Antibody variants against a Flavobacteriaceae TonB C-terminal domain-containing protein

The target, a TonB C-terminal domain-containing protein from a Flavobacteriaceae bacterium: MKRFLLFLPILMISLSSLAQPEPGIASLNFGDAIHIDDVSIEFVELISDSRCPEGVNCIRAGEAIVLVAIYRNGKFSHNKELVFHASGAVNQSAMQLFNSDYLNIHGLALYPYPKGLTKIVDQEYQLELQVN

The starting antibody Fv, with VH and VL each numbered sequentially: VH: EVKLHQSGAELVNPGASVKISCKAPGYTFTFRLIEWVKQRPGHGLEWIGEILTNSGNTNYNEKFKDKATFTADTSSNTAYMQLSSLTSDDSAVYYCAKRTKFYWGQGTTVTVSS VL: DIELTQSPSSMYASLGERVTITCKASQDIDGKLNWFQQKPGKSPKTLIYHTSNLHDGVPSRFSGSGSGQDYSLIISSLEFEDMGIYYCLQTDDSPYTFGGGTKLELK

Computed backbone of the complex, before any changes:
Amino acid sequence: MKRFLLFLPILMISLSSLAQPEPGIASLNFGDAIHIDDVSIEFVELISDSRCPEGVNCIRAGEAIVLVAIYRNGKFSHNKELVFHASGAVNQSAMQLFNSDYLNIHGLALYPYPKGLTKIVDQEYQLELQVN
Amino acid sequence: EVKLHQSGAELVNPGASVKISCKAPGYTFTFRLIEWVKQRPGHGLEWIGEILTNSGNTNYNEKFKDKATFTADTSSNTAYMQLSSLTSDDSAVYYCAKRTKFYWGQGTTVTVSS
Amino acid sequence: DIELTQSPSSMYASLGERVTITCKASQDIDGKLNWFQQKPGKSPKTLIYHTSNLHDGVPSRFSGSGSGQDYSLIISSLEFEDMGIYYCLQTDDSPYTFGGGTKLELK
């Protein structure tokens, strides 16, 4: 019964119009979890941040590595590492956290970007997610 | 340099259980994700699994899911691995490591008498 | 499971020599490759995390590189204290897996 309702909208409208709510950006603070439908994403830990700070010359551009935990229906599913390259390069498949017929969640960005010699305190980090 | 402290060596009988502790310094060190590793001569290094210490959530290597049980006590910055139904194959050095940059413990030798 | 193949399994090298140890993964691991050194009777010591990041207190003669399936640990000028066994570890997909090790001997 639910499957017939979903197919009817698809047949009348392009694939993009079957997409659930408008694409959105969600922010997830360090140590917090966000709940989207039956999926939860927890920002567990900053594994490392070697990104070359603004205003500093570095041999390597570097990257930040974030650990998230993914839950379904309140139960732990698995961990995933997200790699945020200082170059801004994004591998969409490597950033995928959840994908279904009606919901897609990707890692999008990590804030703040380091500046000068100031260290970022773990609690200042925010993980930005794309929710479609 | 910050290091994890593990409990001392264990000499145990076959069929027994042992519980290994892994403690981080308490005052400035975040203790969130702990890895457990087995080292036995001729078998190299094997990842046993990991625990998220704040939630108690675990991820086990399938090979060890019926052997190892992880717990943690965040108030004391201590993680634990219990090994059950010990056999001679469980004689090894066991390490813990903090996932962030892999800060290692000193190891705990478990010897199962035959 | 992702298999890591280290090469060589053992080697002899002279002081001051440039040493290269390789680790090949059975699939693309997106740079999630770490290097450890272990001396007899000691715990592993982290040298490099996530391909090329030098761990705290590790001498600058150590470096790492690679991408995709192919990774290398390089010692630019071998020192006496560099003797030991070197391991790689992938953290891309569970179960995490180690390479078989490379024994480095001086002489």

All structures here, and all gains, losses and ties in binding, are computed estimates rather than measurements.

1. Problem: What does VH T100S, in CDR-H3, do to the starting design? Solution: Predicted binding is about the same. VH Thr100 hydrogen-bonds to the target's Glu45 and packs against its Ile47. Serine keeps the hydroxyl and the bond but rests against Glu45 instead, so threonine's methyl group seems dispensable. The starting design remains the baseline.

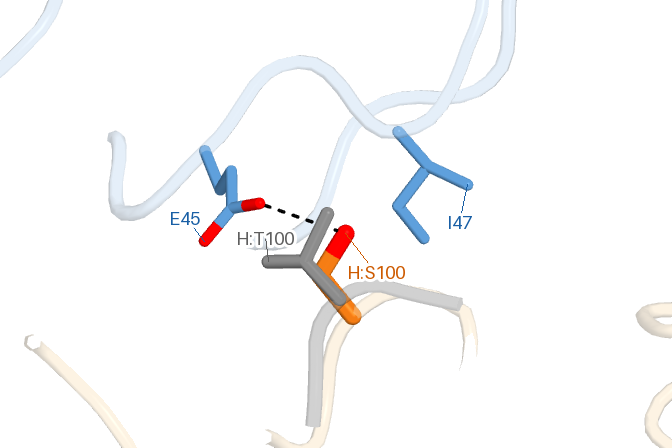
VH T100S near target Glu45 and Ile47, with the old binder laid onto the new pose, the old side chain gray, the new one orange and target residues blue. Only one of the repeated predictions is pictured each time, with dashes for its possible hydrogen bonds; the description keeps to bonds found in a majority of the models.

2. Problem: How does VH R32H/K98G, spanning CDR-H1 and CDR-H3, fare? Solution: It is predicted to bind far worse and is dropped. In the baseline, VH Lys98 forms a salt bridge with target Glu45, which VH Arg32 just grazes. The variant cannot be placed reliably on the target. Removing positive charge beside this glutamate may be responsible, though the replacements cannot be judged separately.

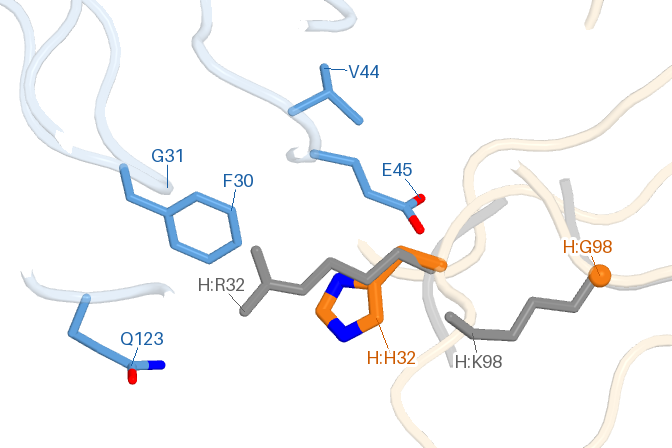
VH R32H/K98G laid onto the baseline pose, near target Phe30, Val44 and Glu45.

3. Problem: What follows from VH R32E/L33F/K101H together with VL S52D? Solution: This variant is predicted to bind far worse, and the baseline stands. Beforehand, VH Leu33 packs against target Leu67, VL Ser52 hydrogen-bonds to target Arg60, and VH Arg32 and Lys101 brush target Glu45 and Ile47, respectively. Afterward, no trustworthy binding arrangement emerges. An acid near Glu45 or a bulky ring near Leu67 could each do harm, but neither is tested alone.

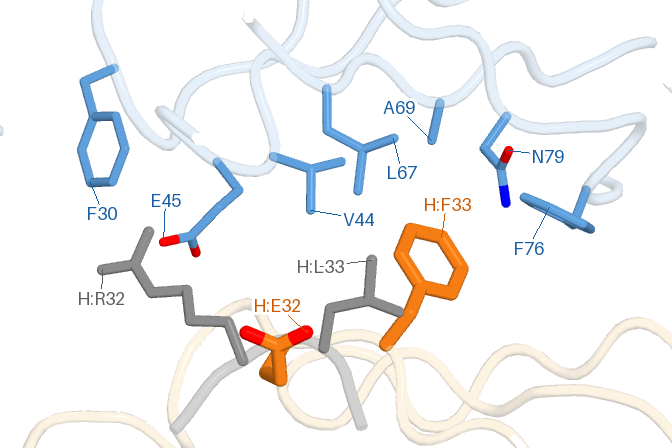
VH R32E/L33F with target residues including Val44, Glu45, Leu67 and Asn79.

4. Problem: How does VH N54Y/T100S combined with VL D30L/S52Q compare? Solution: It is predicted to bind better and becomes the baseline. In CDR-H2, VH Asn54 has no stable partner, whereas Tyr54 hydrogen-bonds to target Glu42 and packs against Glu42 and Val44. In CDR-L1, VL Leu30 settles against target Ala94, which aspartate only skims. Meanwhile, VH Ser100 and VL Gln52 lose their predecessors' hydrogen bonds to target Glu45 and Arg60. The new contacts plausibly outweigh these losses, but the gain belongs to the set.

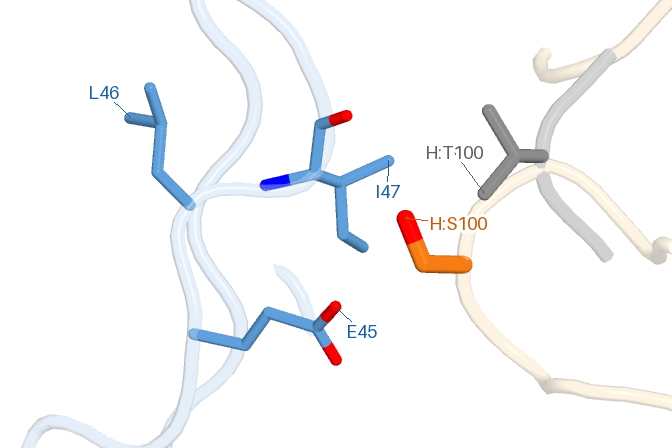
VH T100S beside target Glu45, Leu46 and Ile47.

5. Problem: What is the effect of VH R32K in CDR-H1? Solution: The model predicts better binding, and lysine is carried forward. In the baseline, VH Arg32 now packs against target Glu45 and forms a salt bridge with it. Lysine trades these for a hydrogen bond to the backbone of target Val44. Its smaller charged tip may fit the edge of this strand more neatly while keeping positive charge near the acid.

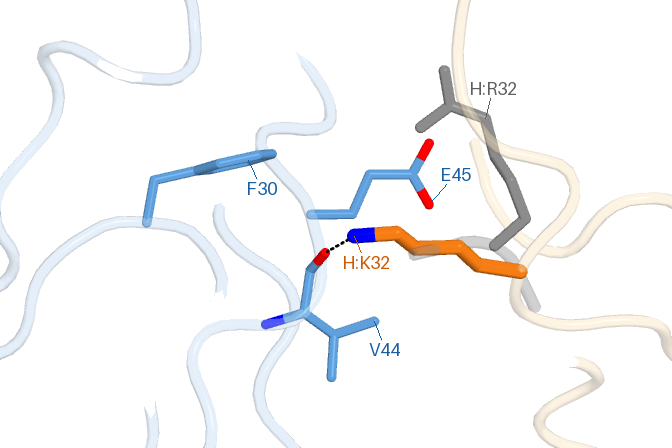
VH R32K with target Phe30, Val44 and Glu45.

6. Problem: What happens with VH E50Y in CDR-H2? Solution: The variant is predicted to bind far worse, so glutamate stays. VH Glu50 hydrogen-bonds to target Asn79, and with tyrosine the complex has no dependable model. A carboxylate is a good acceptor for asparagine's amide hydrogens, while a large, rigid ring may be unable to put its hydroxyl in the same place.

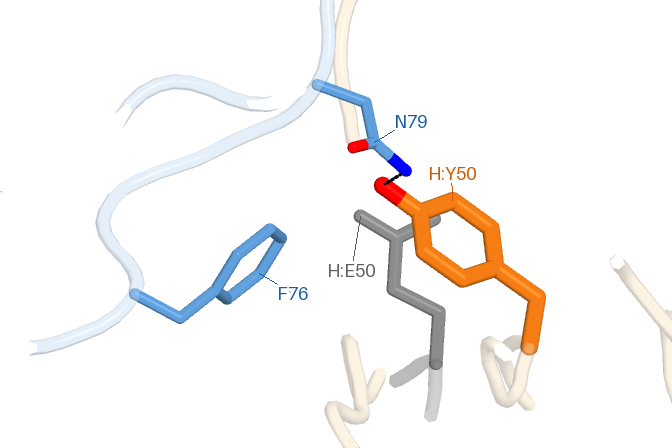
VH E50Y with target Phe76 and Asn79.

7. Problem: What does VH Y54F, which removes a hydroxyl, do? Solution: Predicted binding is far worse, and tyrosine is retained. VH Tyr54 hydrogen-bonds to target Glu42 and lies against Glu42 and Val44, but phenylalanine makes no lasting contact. VH Leu33 also loses its packing on target Asn79. The hydroxyl appears to hold the ring in place, so that losing the bond costs the packing too.

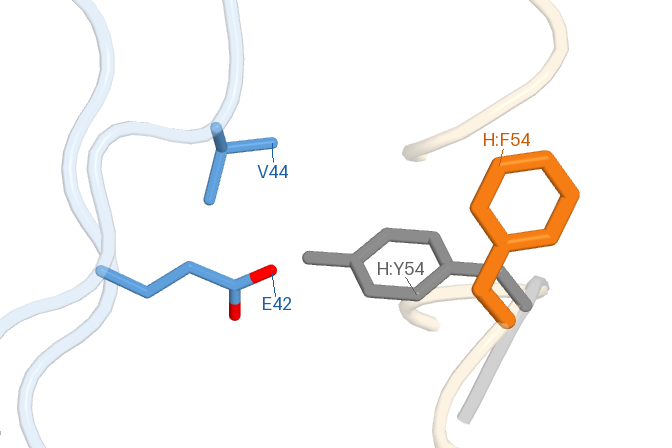
VH Y54F with target Glu42 and Val44.

8. Problem: Where does VH R99K/S100H, in CDR-H3, stand against the baseline? Solution: It is expected to bind far worse and is set aside. VH Arg99 forms a salt bridge with target Glu81, while VH Ser100 lightly touches target Glu45 and Ile47. The variant's position on the target is uncertain. Lysine keeps the charge without arginine's broad hydrogen-bonding head, and histidine needs more room than serine, so either could be the cause.

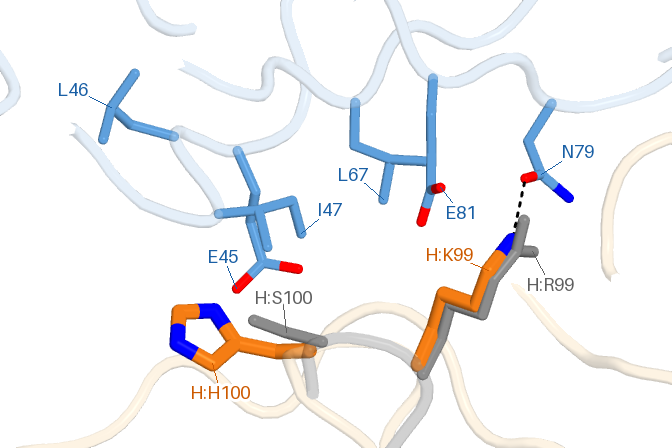
VH R99K/S100H with target residues including Glu45, Ile47, Leu67 and Glu81.

9. Problem: How does VH L33V, in CDR-H1, turn out? Solution: Valine is predicted to bind better and joins the baseline. VH Leu33 packs against target Leu67 and Asn79, which valine only grazes, along with Val44. Elsewhere, VH Arg99 gains packing on target Leu67 and Glu81, and VH Asn59 on target Phe76. VH Leu52 leaves target Asn79, and VH Asn57 loses its hydrogen bond to target Tyr71. The smaller side chain may help by giving its neighbors room to settle.

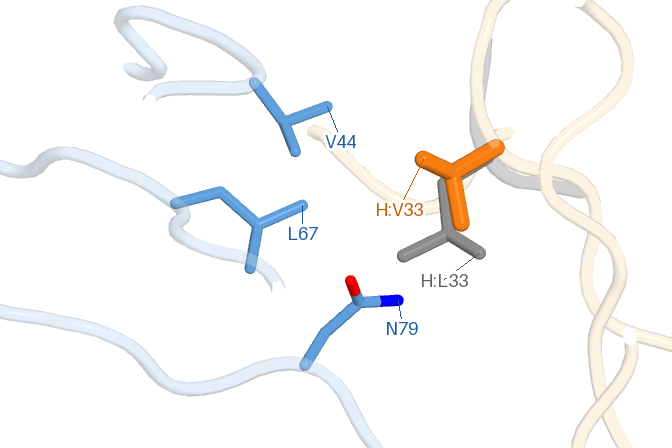
VH L33V with target Val44, Leu67 and Asn79.

10. Problem: What comes of VL N53K in CDR-L2? Solution: The variant is predicted to bind about as well as the baseline, which is kept. VL Asn53 hydrogen-bonds to target Glu63. Lysine makes this a salt bridge, hydrogen-bonds to target Ser50 and packs on target Ile65, while VH Lys98 regains its bridge to target Glu45. However, the framework residue VL Tyr49 loses its packing on target Ile47, Ser48 and Ile65. Gains and losses seem to cancel.

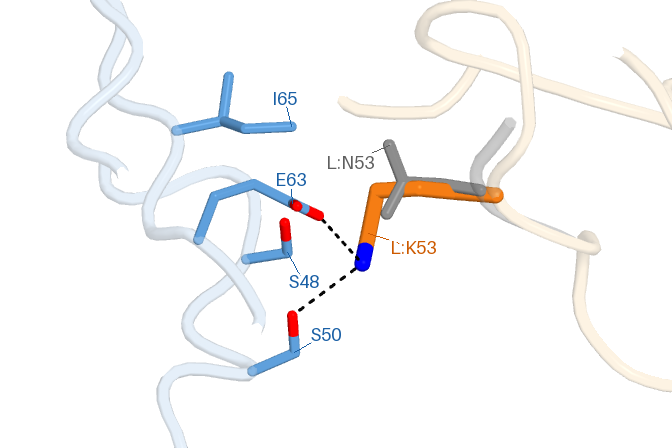
VL N53K with target Ser48, Ser50, Glu63 and Ile65.

11. Problem: What is the result of VH T30N/T58E/R99Y with VL H50A? Solution: Far worse binding is predicted, and none of these is kept. VH Thr30 and Thr58 only brush the target. By contrast, VH Arg99 bridges to target Glu81 and packs on Leu67 and Glu81, and VL His50 packs on target Ile65 and Val83. Losing these latter residues is the likelier cause, but the modelled complex is too uncertain to show it.

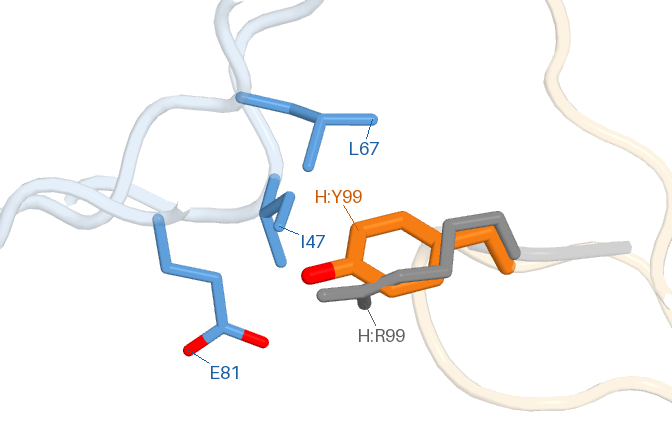
VH R99Y laid onto the baseline pose, near target Ile47, Leu67 and Glu81.

12. Problem: How does the design respond to VH Y54K? Solution: It is predicted to bind far worse, leaving the baseline unchanged. Lysine might in principle pair with target Glu42, but it only grazes target Gly31, abandoning tyrosine's hold on Glu42 and Val44. VH Lys32 also loses target Val44, and VH Leu52 loses target Phe76. New contacts elsewhere, including a bond from VH Ser100 to the backbone of target Ile47, apparently cannot compensate. Opposite charge seems no substitute for tyrosine's shape and hydroxyl.

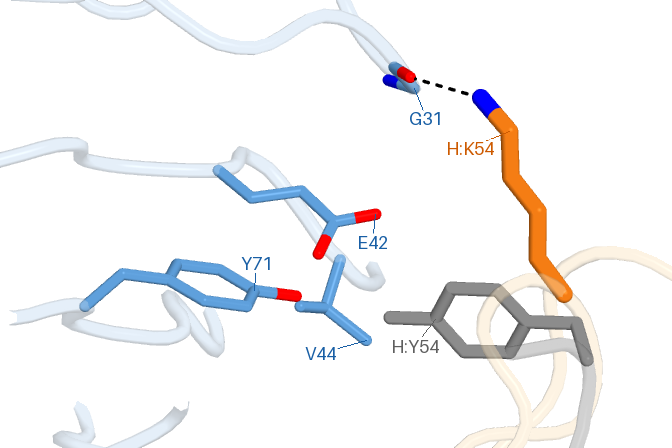
VH Y54K with target Gly31, Glu42, Val44 and Tyr71.

13. Problem: What does VL L30R, in CDR-L1, bring? Solution: Arginine is predicted to bind worse and is not adopted. Like VL Leu30, it packs against target Ser93 and Ala94, and it adds a hydrogen bond to the Ser93 backbone. It also brings positive charge close to target Lys80, although VL Lys32 moves away from that residue. Amid other shifts, VL Tyr49 loses target Ile47 and VL Thr91 loses its bond to target Glu81. Repulsion may contribute, but the mixed changes leave the cause unclear.

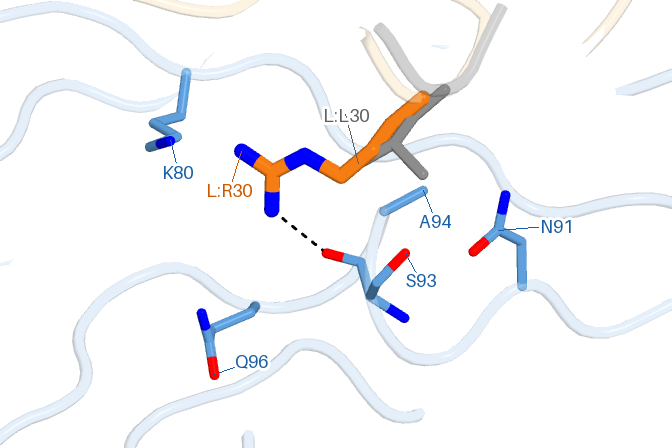
VL L30R with target residues including Lys80, Ser93 and Ala94.

14. Problem: How does VL L30K/K32N, in the same loop, perform? Solution: The pair is predicted to bind better and becomes the baseline. VL Lys30 preserves leucine's packing on target Ser93 and Ala94. VL Lys32 packs on target Glu81 and bonds to its backbone, but sits near the like-charged target Lys80; asparagine merely brushes Glu81. VL His50 gains a hydrogen bond to Glu81 as VL Thr91 loses one, and VL Gln52 gains one to target Glu63. Relief of repulsion may help, though neither replacement can claim the credit alone.

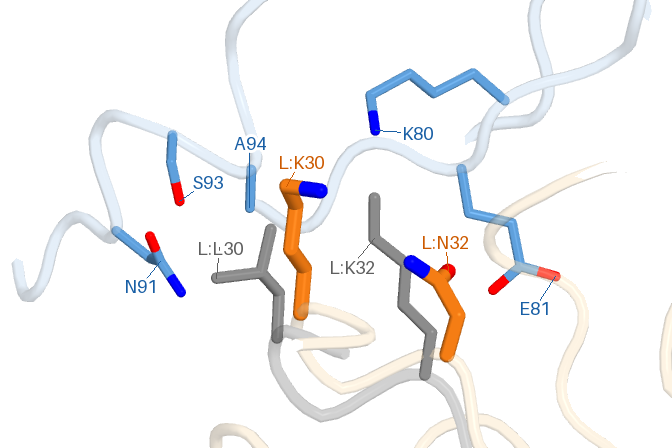
VL L30K/K32N with target residues including Lys80, Glu81, Ser93 and Ala94.

15. Problem: What do the replacements VH N57A/R99P do? Solution: The variant is predicted to bind worse and is discarded. VH Ala57 still packs on target Phe76, as asparagine does. VH Pro99, however, gives up arginine's salt bridge to target Glu81 and its packing on Leu67 and Glu81, only skimming Glu45 and Ile47. VL Tyr49 and VH Lys101 also lose contacts, while a few form elsewhere. Proline is the stronger suspect, since it removes the charge and constrains the loop.

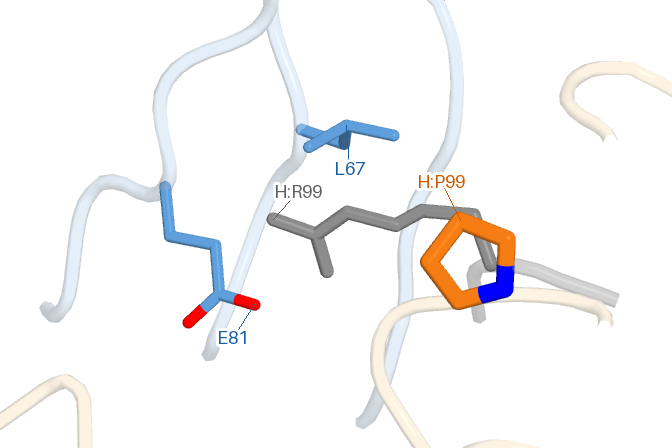
VH R99P with target Leu67 and Glu81.

16. Problem: What is the outcome of VH S100I in CDR-H3? Solution: Isoleucine is predicted to bind worse, so serine stays. VH Ser100 lightly touches target Glu45 and Ile47, whereas isoleucine packs against Ile47. That added contact does not explain the decline. Since threonine and serine are predicted to perform alike, the position may prefer a small, polar side chain beside Glu45.

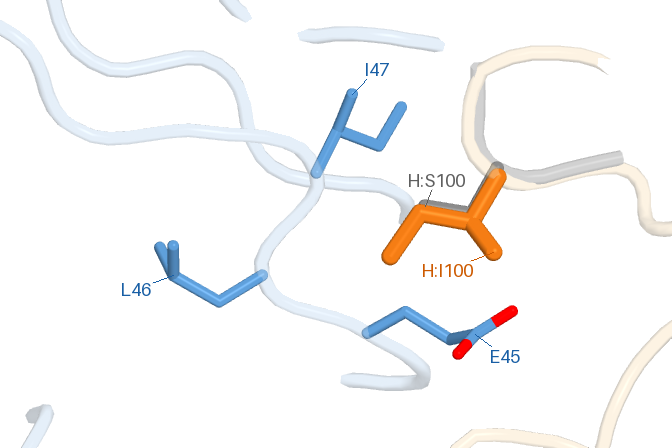
VH S100I with target Glu45, Leu46 and Ile47.

17. Problem: How does VH Y54E with VL H50G fare? Solution: Predicted binding is far worse, and the baseline is kept. VH Tyr54 engages target Glu42 and Val44, while VL His50 packs on target Ile65 and Val83 and hydrogen-bonds to Glu81. Neither new residue keeps a stable contact, and despite some gains elsewhere, VH Lys32 loses target Val44 and VL Tyr49 loses target Ile47. Glutamate may be repelled by Glu42, and glycine has no side chain to pack, but their shares cannot be separated.

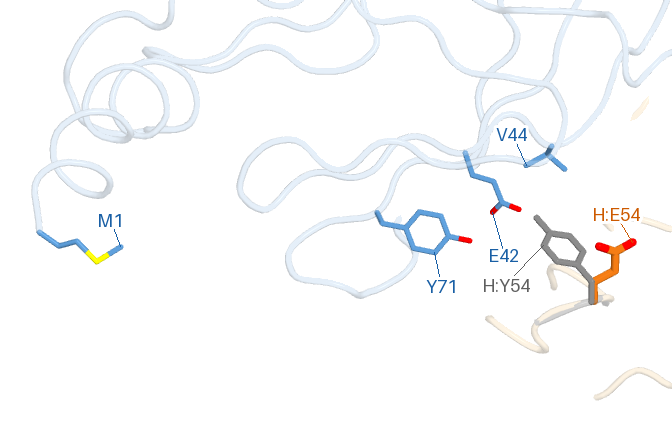
VH Y54E with target residues including Glu42, Val44 and Tyr71.

The best design is variant 14, which carries VH R32K/L33V/N54Y/T100S and VL D30K/K32N/S52Q. It has a confidently modelled interface and is predicted to bind far better than the start.

Its sequence: VH: EVKLHQSGAELVNPGASVKISCKAPGYTFTFKVIEWVKQRPGHGLEWIGEILTYSGNTNYNEKFKDKATFTADTSSNTAYMQLSSLTSDDSAVYYCAKRSKFYWGQGTTVTVSS VL: DIELTQSPSSMYASLGERVTITCKASQDIKGNLNWFQQKPGKSPKTLIYHTQNLHDGVPSRFSGSGSGQDYSLIISSLEFEDMGIYYCLQTDDSPYTFGGGTKLELK

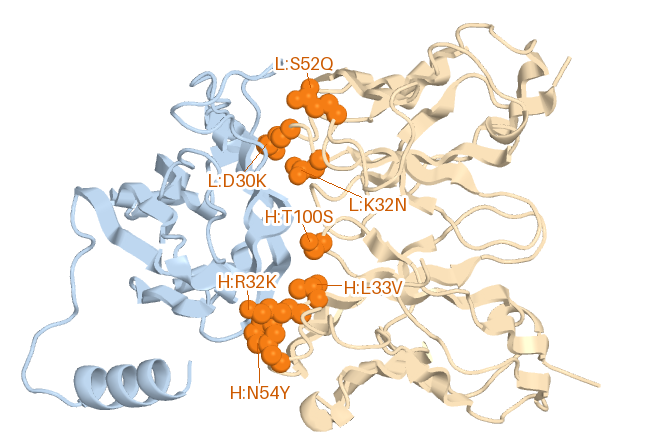
The whole final complex, with the target pale blue, the binder pale orange and side chains that differ from the start as orange spheres.

Against this target, the predictions favor polar partners for its strand glutamates, combined with packing on the hydrophobic residues between them. The clearest preferences are VH Tyr54 at target Glu42 and Val44, VH Glu50 at target Asn79, and VH Lys32 at the Val44 backbone. VH Arg99 also looks important at target Glu81 and Leu67, though it is never replaced alone. Small side chains are favored around it: valine at VH 33, and serine or threonine at VH 100.

The rest of the modelled interface rests on VH Leu52, Asn57 and Asn59 against target Phe76, VH Lys101 against target Ile47, and VL Tyr49 and His50 across target Ile47, Ser48, Ile65, Glu81 and Val83. The amides of VL Gln52 and Asn53 bond to target Glu63, and VL Lys30, favored together with a neutral Asn32, packs on target Ser93 and Ala94.

The predictions argue against giving up the tyrosine at VH 54, placing tyrosine at VH 50 or isoleucine at VH 100, and probably bringing positive charge close to target Lys80. They favor an added contact only when the surrounding interface stays well seated.